Biochemist: The target is an acyl carrier protein from Alphaproteobacteria: MTTPLTDAETLRAWLKSYISAVLDLEADTVSTAVPFDSYGLDSVEAVIMAGVMEEEFSIRIDPTMVFEDPSIDGLVKALQGAGLVR

The starting nanobody is: QVQLVESGGGLVQSGDSLRLSCTASGRTFNLLIMGWYRQAPGKRRELVADIVISGYTRYADSVKGRFTISRDNTKDTVYLQMNSLKPEDTAVYYCNAYEYRINLQYWGKGTQVTVSS

Predicted complex (target, then binder):
Amino acid sequence: MTTPLTDAETLRAWLKSYISAVLDLEADTVSTAVPFDSYGLDSVEAVIMAGVMEEEFSIRIDPTMVFEDPSIDGLVKALQGAGLVR
Amino acid sequence: QVQLVESGGGLVQSGDSLRLSCTASGRTFNLLIMGWYRQAPGKRRELVADIVISGYTRYADSVKGRFTISRDNTKDTVYLQMNSLKPEDTAVYYCNAYEYRINLQYWGKGTQVTVSS
């Protein structure tokens, strides 16, 4: 049995919402194009986020993938390339 | 459990270099992030630098261009090369490691770095 893949737009919205909640920011002020540390998400928090995303979307993520291109857009692109997001 | 042992601290003059080492032992196979924090008297502990097992690095603004973090995954050892030291760098430097999945952080006992003018 396979679970339908989450689309990129859904994943971007989720990531913006998650980051804004964790950092107490307005969601629409979280840019998808800038590095995570630009708005204060540290390395450990980014790895924890990857774990929460695994549970939310029922996918398995190599945690180092978060750091390949460490932005929302970069992470979504990496997950699409791995066949985990459409 | 994981034990972290630091070495390489000491007393140096302004402009000198030091290299800190920290070796992890025990169950070390999931130490995703290792790094260095420092605490000066009367100040909060602050991140100096960290490094992910993949090689991704991050530095505090106050040390960029002067300090370099590196990691030897075959020896479970993280290094901090500290160049162009300033009196403001005087602190106890603590090794830190983050174990993925169980979300535990481990801390060394600290090593003193003192930079005189």
């Amino acid at each position: 049995m396979t679970t339908p893949l989450t689309d990129a737009e859904t994943l971007r919205a989720w990531l913006k919402s998650y980051i804004s909640a964790v950092l107490d920011l307005e969601a629409d002020t979280v840019s998808t194009a800038v590095p995570f540390d630009s708005y204060g998400l540290d390395s450990v928090e980014a790895v924890i986020m990857a774990g929460v995303m695994e549970e939310e979307f029922s996918i398995r993520i190599d945690p180092t993938m978060v750091f390949e291109d460490p932005s929302i857009d970069g992470l979504v692109k990496a997950l699409q390339g791995a066949g985990l997001v459409r | 459990q994981v034990q972290l042992v630091e070495s390489g601290g000491g007393l140096v003059q302004s402009g000198d270099s030091l290299r800190l080492s920290c070796t992890a032992s025990g169950r070390t196979f999931n130490l995703l992030i290792m790094g260095w924090y420092r605490q000066a008297p009367g100040k909060r502990r602050e991140l100096v630098a960290d490094i992910v097992i993949s090689g991704y690095t991050r530095y505090a603004d106050s040390v960029k261009g002067r300090f370099t973090i590196s990691r030897d995954n075959t020896k479970d050892t993280v290094y901090l090369q500290m160049n162009s030291l300033k009196p403001e760098d005087t602190a106890v430097y603590y090794c830190n490691a983050y174990e993925y999945r169980i979300n535990l952080q481990y801390w060394g006992k600290g090593t003193q770095v003192t930079v005189s003018s």

How does it sit on the target?

Structural biologist: It has no reliably predicted position. Every structure and change in binding we discuss is computed, not measured. Numbering runs sequentially along each chain, not by an antibody scheme.

Biochemist: What does Y98V, in the binder's CDR3, do?

Structural biologist: It is expected to hurt. Neither version docks convincingly, so contacts cannot say why. The starting design remains the parent, our best so far.

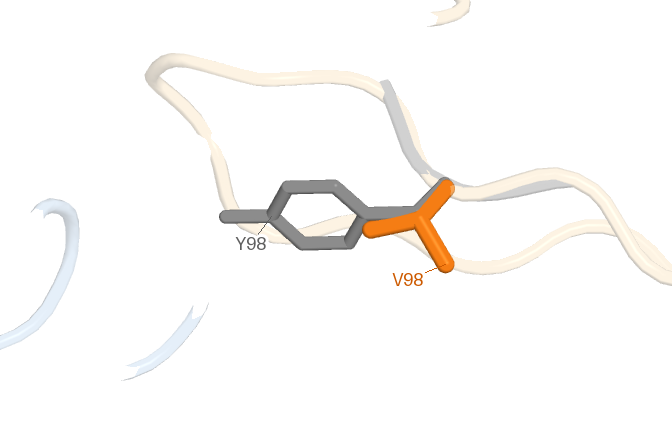
Y98V, with the old binder laid onto the new pose, shows the old side chain in gray and the new in orange, with no target residue (blue in these close-ups) near enough to draw. Only one of the repeated predictions is pictured each time, with dashes for its possible hydrogen bonds; the text goes by what most predictions agree on, which may be fewer bonds.

Biochemist: And R58M, in CDR2?

Structural biologist: That is expected to help greatly, and it becomes the parent. A credible pose appears, with Met58 against the target's Asp37 and Asp42. Arginine might seem the natural partner for these acids, but a flexible, uncharged side chain apparently fits better.

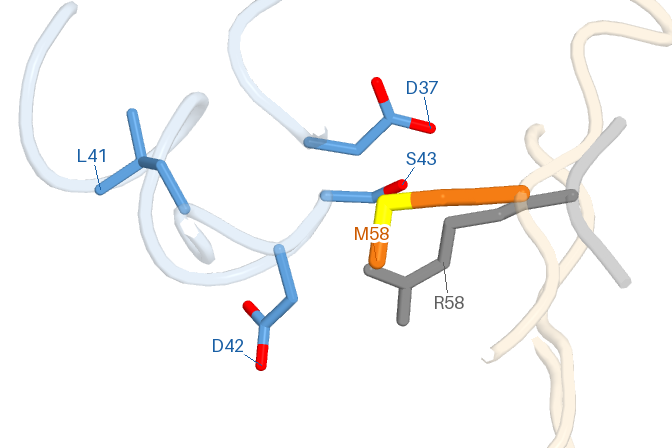
R58M is shown with target Asp37, Leu41, Asp42 and Ser43.

Biochemist: What about D50P+Y98V?

Structural biologist: The pair is expected to hurt badly. In the parent, Asp50 in CDR2 hydrogen-bonds to target Ser43, while Tyr98 rests on target Val44 and Val47. Proline cannot make that bond and valine has less reach. The pose becomes uncertain, and either could be responsible.

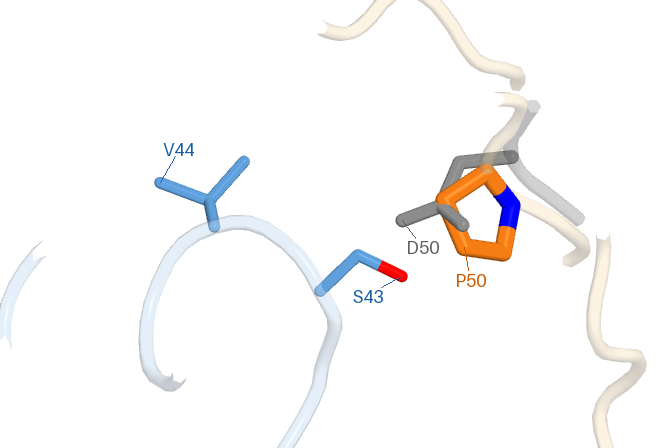
D50P, laid onto the earlier design's pose, is shown with target Ser43 and Val44.

Biochemist: Suppose the replacement is D50E.

Structural biologist: We expect it to hurt. Glutamate keeps the bond to target Ser43, adds one to its backbone and packs against it, but also approaches the like charge of target Asp42. The longer acid may fit less comfortably despite the added contacts.

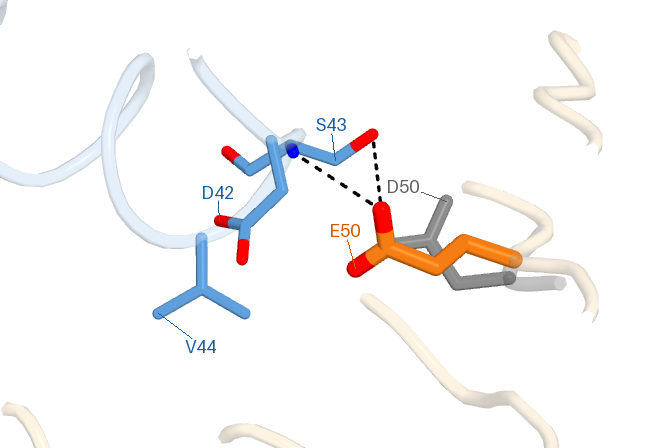
D50E is shown with target Asp42, Ser43 and Val44.

Biochemist: How does Y100L, in CDR3, fare?

Structural biologist: It is expected to hurt considerably. Tyr100 lies against target Val47 and Pro63, and with leucine the binder has no dependable placement. Hydrophobicity alone seems insufficient here.

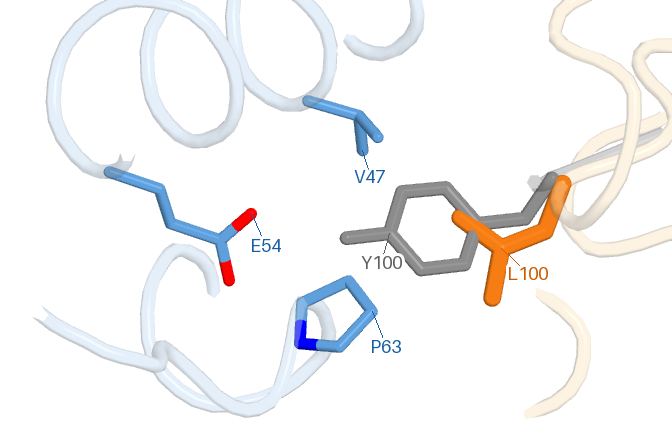
Y100L is shown with target Val47, Glu54 and Pro63.

Biochemist: And Y56F+Y98R?

Structural biologist: Together they are expected to hurt a lot. Tyr56 in CDR2 packs against target Phe67 and Pro70, and Tyr98 covers the two target valines. Removing one hydroxyl and bringing a charge to that nonpolar patch leaves no convincing pose, though we cannot separate the effects.

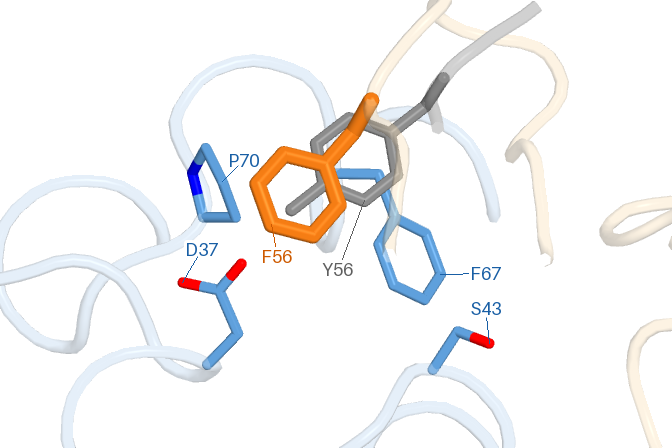
Y56F is shown with target Asp37, Ser43, Phe67 and Pro70.

Biochemist: What happens with S54G+R101V?

Structural biologist: This candidate is expected to hurt. Ser54 in CDR2 touches target Thr64, while Arg101 in CDR3 sits near the like charge of target Arg60. Neither new residue keeps a steady contact, and binder Leu32 leaves target Pro63. Lost packing may outweigh any relief from repulsion.

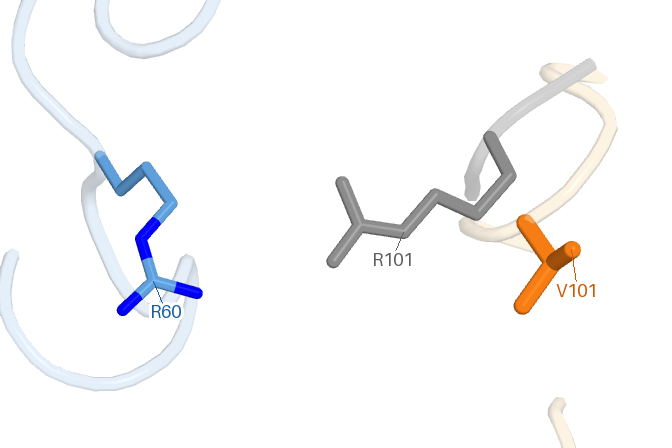
R101V is shown with target Arg60.

Biochemist: What about I33V, in CDR1?

Structural biologist: It is expected to help, and is carried forward. Valine keeps isoleucine's contacts with target Ser43 and Val44. Binder Asp50 now packs against Ser43 and bonds to its backbone too, despite nearing target Asp42. Removing a methyl group may let the surfaces settle closer.

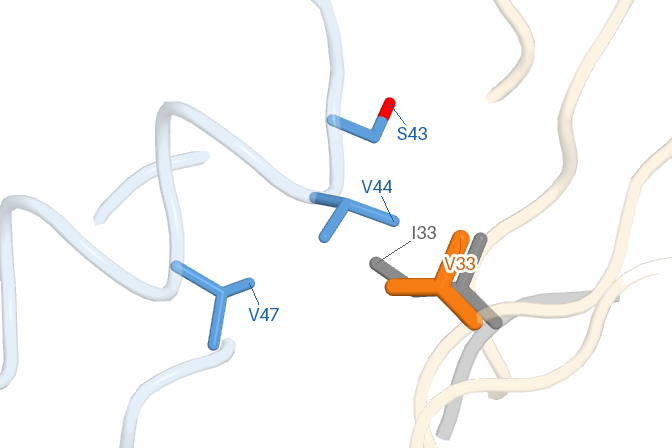
I33V is shown with target Ser43, Val44 and Val47.

Biochemist: How about Y100P?

Structural biologist: The prediction is that it hurts. In this parent, Tyr100 contacts target Val47 and Pro63 and hydrogen-bonds to target Glu54. Proline retains only Val47, probably for lack of reach and a hydroxyl. Binder Met58 also slips off target Ser43.

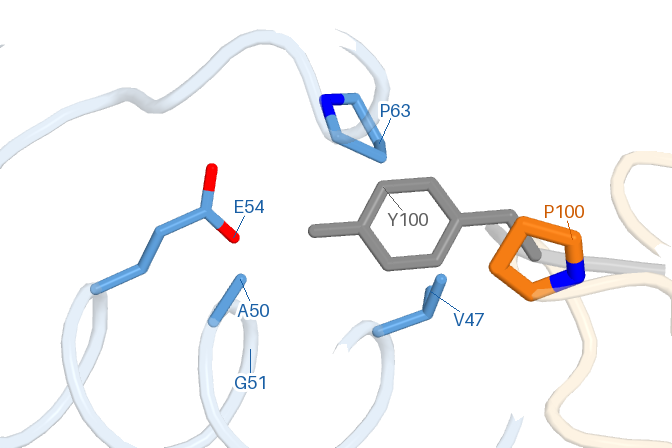
Y100P is shown with target Val47, Ala50, Gly51, Glu54 and Pro63.

Biochemist: And D50P+R101K?

Structural biologist: That is expected to hurt severely. Asp50's bonds to target Ser43 are at stake, as are Arg101's salt bridge with target Glu54 and its bond to the target's Ile61 backbone. Lysine keeps the charge but not arginine's geometry. No reliable pose survives, and the blame cannot be divided.

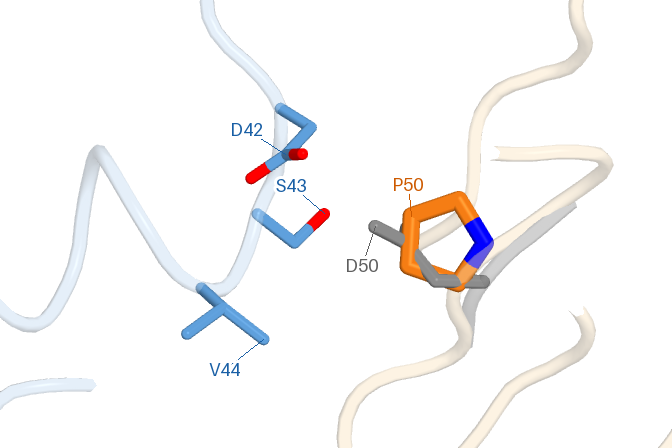
D50P, laid onto the earlier design's pose, is shown with target Asp42, Ser43 and Val44.

Biochemist: What does L32I+N103W do?

Structural biologist: It is expected to help, and both replacements join the parent. In CDR1, Ile32 keeps leucine's contacts with target Val47 and Pro63. In CDR3, Asn103 only grazes target Ile48, whereas tryptophan spreads over the target's helical Ile48, Gly51 and Val52. Binder Val33 also gains target Val47, and Tyr100 gains packing on target Ala50 and a bond to the Gly51 backbone. A broad ring plausibly suits this nonpolar surface, but neither replacement is isolated.

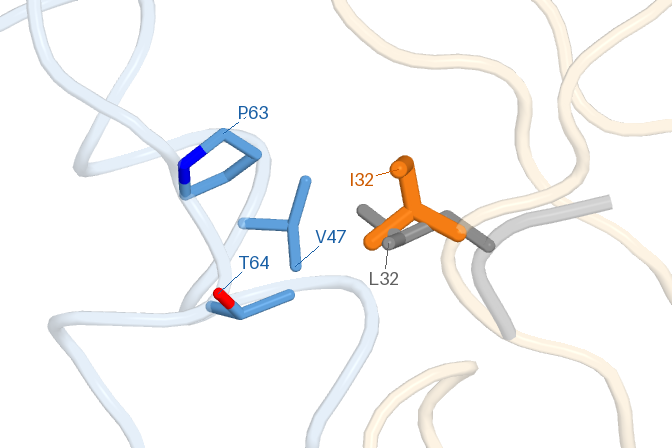
L32I is shown with target Val47, Pro63 and Thr64.

Biochemist: What about Y98K+Y100F?

Structural biologist: Expect it to hurt greatly. Lysine puts a charge where Tyr98 covers target Val44, Val47 and Ile48. Phenylalanine lacks the hydroxyl of Tyr100, which bonds to target Glu54 and the Ala50 and Gly51 backbone. Either could explain why the docking becomes unreliable.

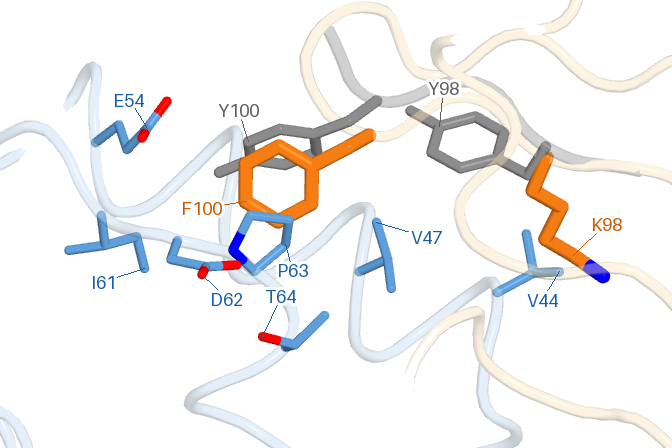
Y100F and Y98K, laid onto the earlier design's pose, are shown with target residues including Val44, Val47, Glu54 and Pro63.

Biochemist: And Y98T?

Structural biologist: It is expected to hurt substantially. Threonine merely brushes target Val44 and seems too short to cover tyrosine's patch. Binder Asp50 and Tyr100 also lose their bonds to the backbone of target Ser43 and Gly51, respectively.

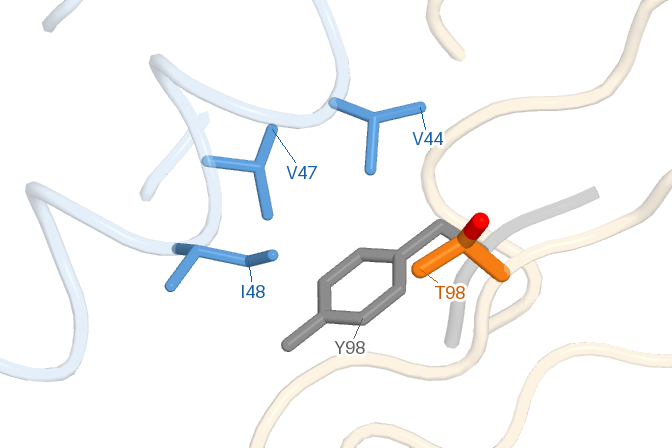
Y98T is shown with target Val44, Val47 and Ile48.

Biochemist: How does Y98F compare with the parent?

Structural biologist: It is expected to hurt. The ring keeps the same partners, and binder Ile32 gains target Thr64, but Val33 loses target Val47 and Tyr100 loosens from target Ala50 and Gly51. The hydroxyl may help position the loop, though no bond from it to the target explains this.

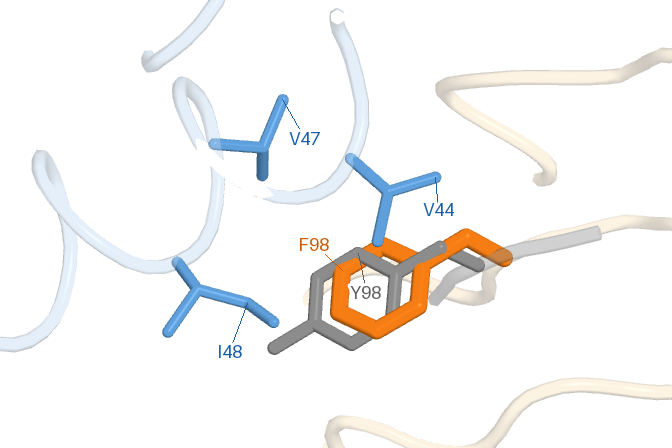
Y98F is shown with target Val44, Val47 and Ile48.

Biochemist: What about V33I+W103V?

Structural biologist: This candidate is expected to hurt markedly. Ile33 touches the same residues as valine, but Val103 abandons tryptophan's patch on target Ile48, Gly51 and Val52. Binder Asp50 also loses its packing and backbone bond with target Ser43, consistent with the earlier comparison at position 33. Both replacements may contribute.

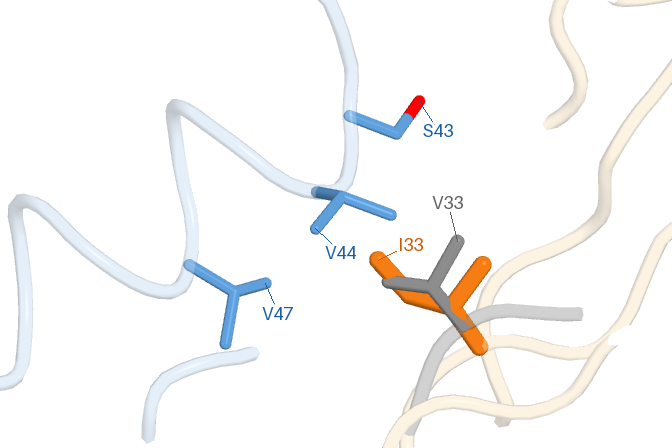
V33I is shown with target Ser43, Val44 and Val47.

Biochemist: And D50R?

Structural biologist: It is expected to hurt badly. Reversing the charge beside target Asp42 looks attractive, yet no trustworthy pose remains. Aspartate's compact fit against target Ser43 probably matters more than charge matching.

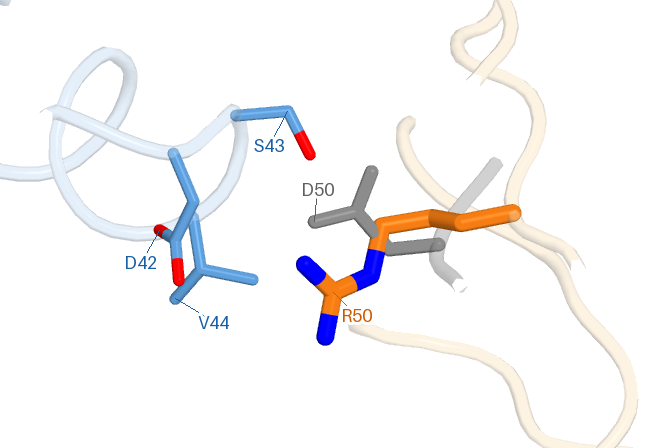
D50R is shown with target Asp42, Ser43 and Val44.

Biochemist: What does Y98W do?

Structural biologist: We expect it to hurt a great deal. Tryptophan keeps target Val44 and Ile48 but loses Val47. Binder Val33 loses that valine too, and Asp50 its bond to the target's Ser43 backbone. The larger ring may wedge the surfaces apart.

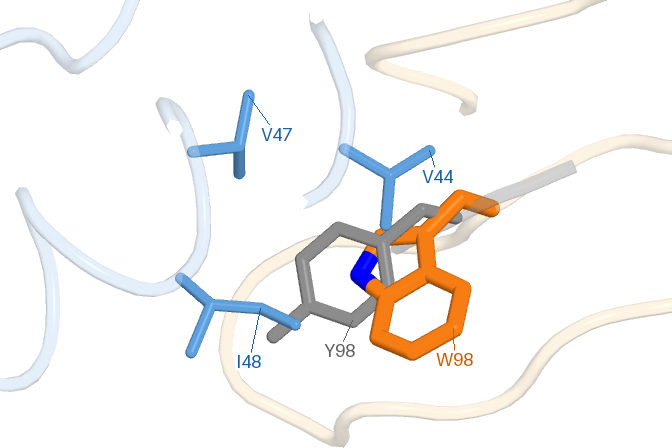
Y98W is shown with target Val44, Val47 and Ile48.

Biochemist: And I53L, in CDR2?

Structural biologist: That is expected to hurt. Both side chains only skim target Thr64, so direct contacts explain little. Binder Asp50 loosens from target Ser43 and Trp103 leaves target Ile48, suggesting an indirect shift.

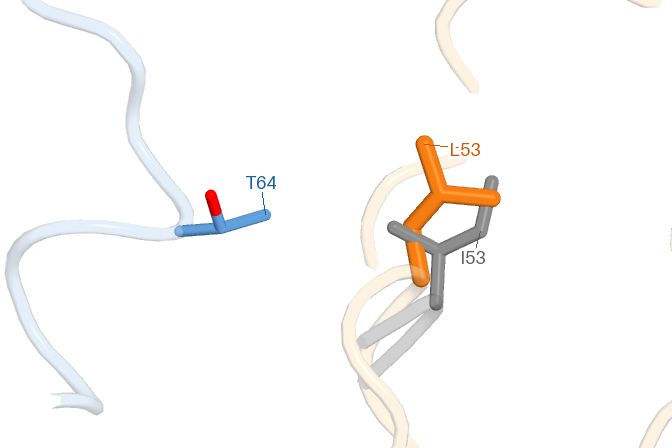
I53L is shown with target Thr64.

Biochemist: Which design comes out best overall?

Structural biologist: The one carrying L32I+I33V+R58M+N103W. It has a confidently modelled interface and is predicted to bind far better than the start.

Its sequence is: QVQLVESGGGLVQSGDSLRLSCTASGRTFNLIVMGWYRQAPGKRRELVADIVISGYTMYADSVKGRFTISRDNTKDTVYLQMNSLKPEDTAVYYCNAYEYRIWLQYWGKGTQVTVSS

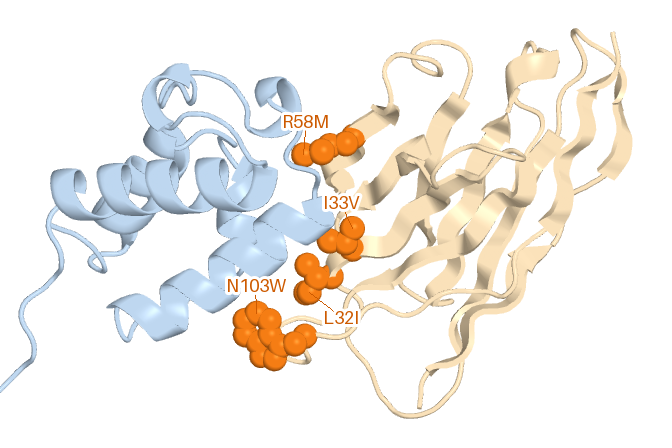
The final complex shows the target in pale blue and the binder in pale orange, with side chains that differ from the start as orange spheres.

Biochemist: So what does this target want from a binder?

Structural biologist: The predictions favor close nonpolar packing along its helix from Ser43 to Glu54, with precisely placed hydrogen bonds. Binder Tyr98 covers target Val44, Val47 and Ile48, and smaller or larger rings both do worse. Tyr100 joins packing on target Val47 and Pro63 to bonds with Glu54 and the helix backbone. Target Ser43 prefers the short Asp50, with a compact Val33 alongside, and the uncharged Met58 beats arginine by target Asp37 and Asp42.

The favored design also has Trp103 over target Ile48, Gly51 and Val52, Ile32 on Val47 and Pro63, Tyr56 on Phe67 and Pro70, and Arg101 paired with Glu54, though the evidence for these comes from combined replacements. The predictions argue against replacing Tyr98 or Tyr100, lengthening the side chains at binder positions 33 or 50, and choosing residues by opposite charge alone.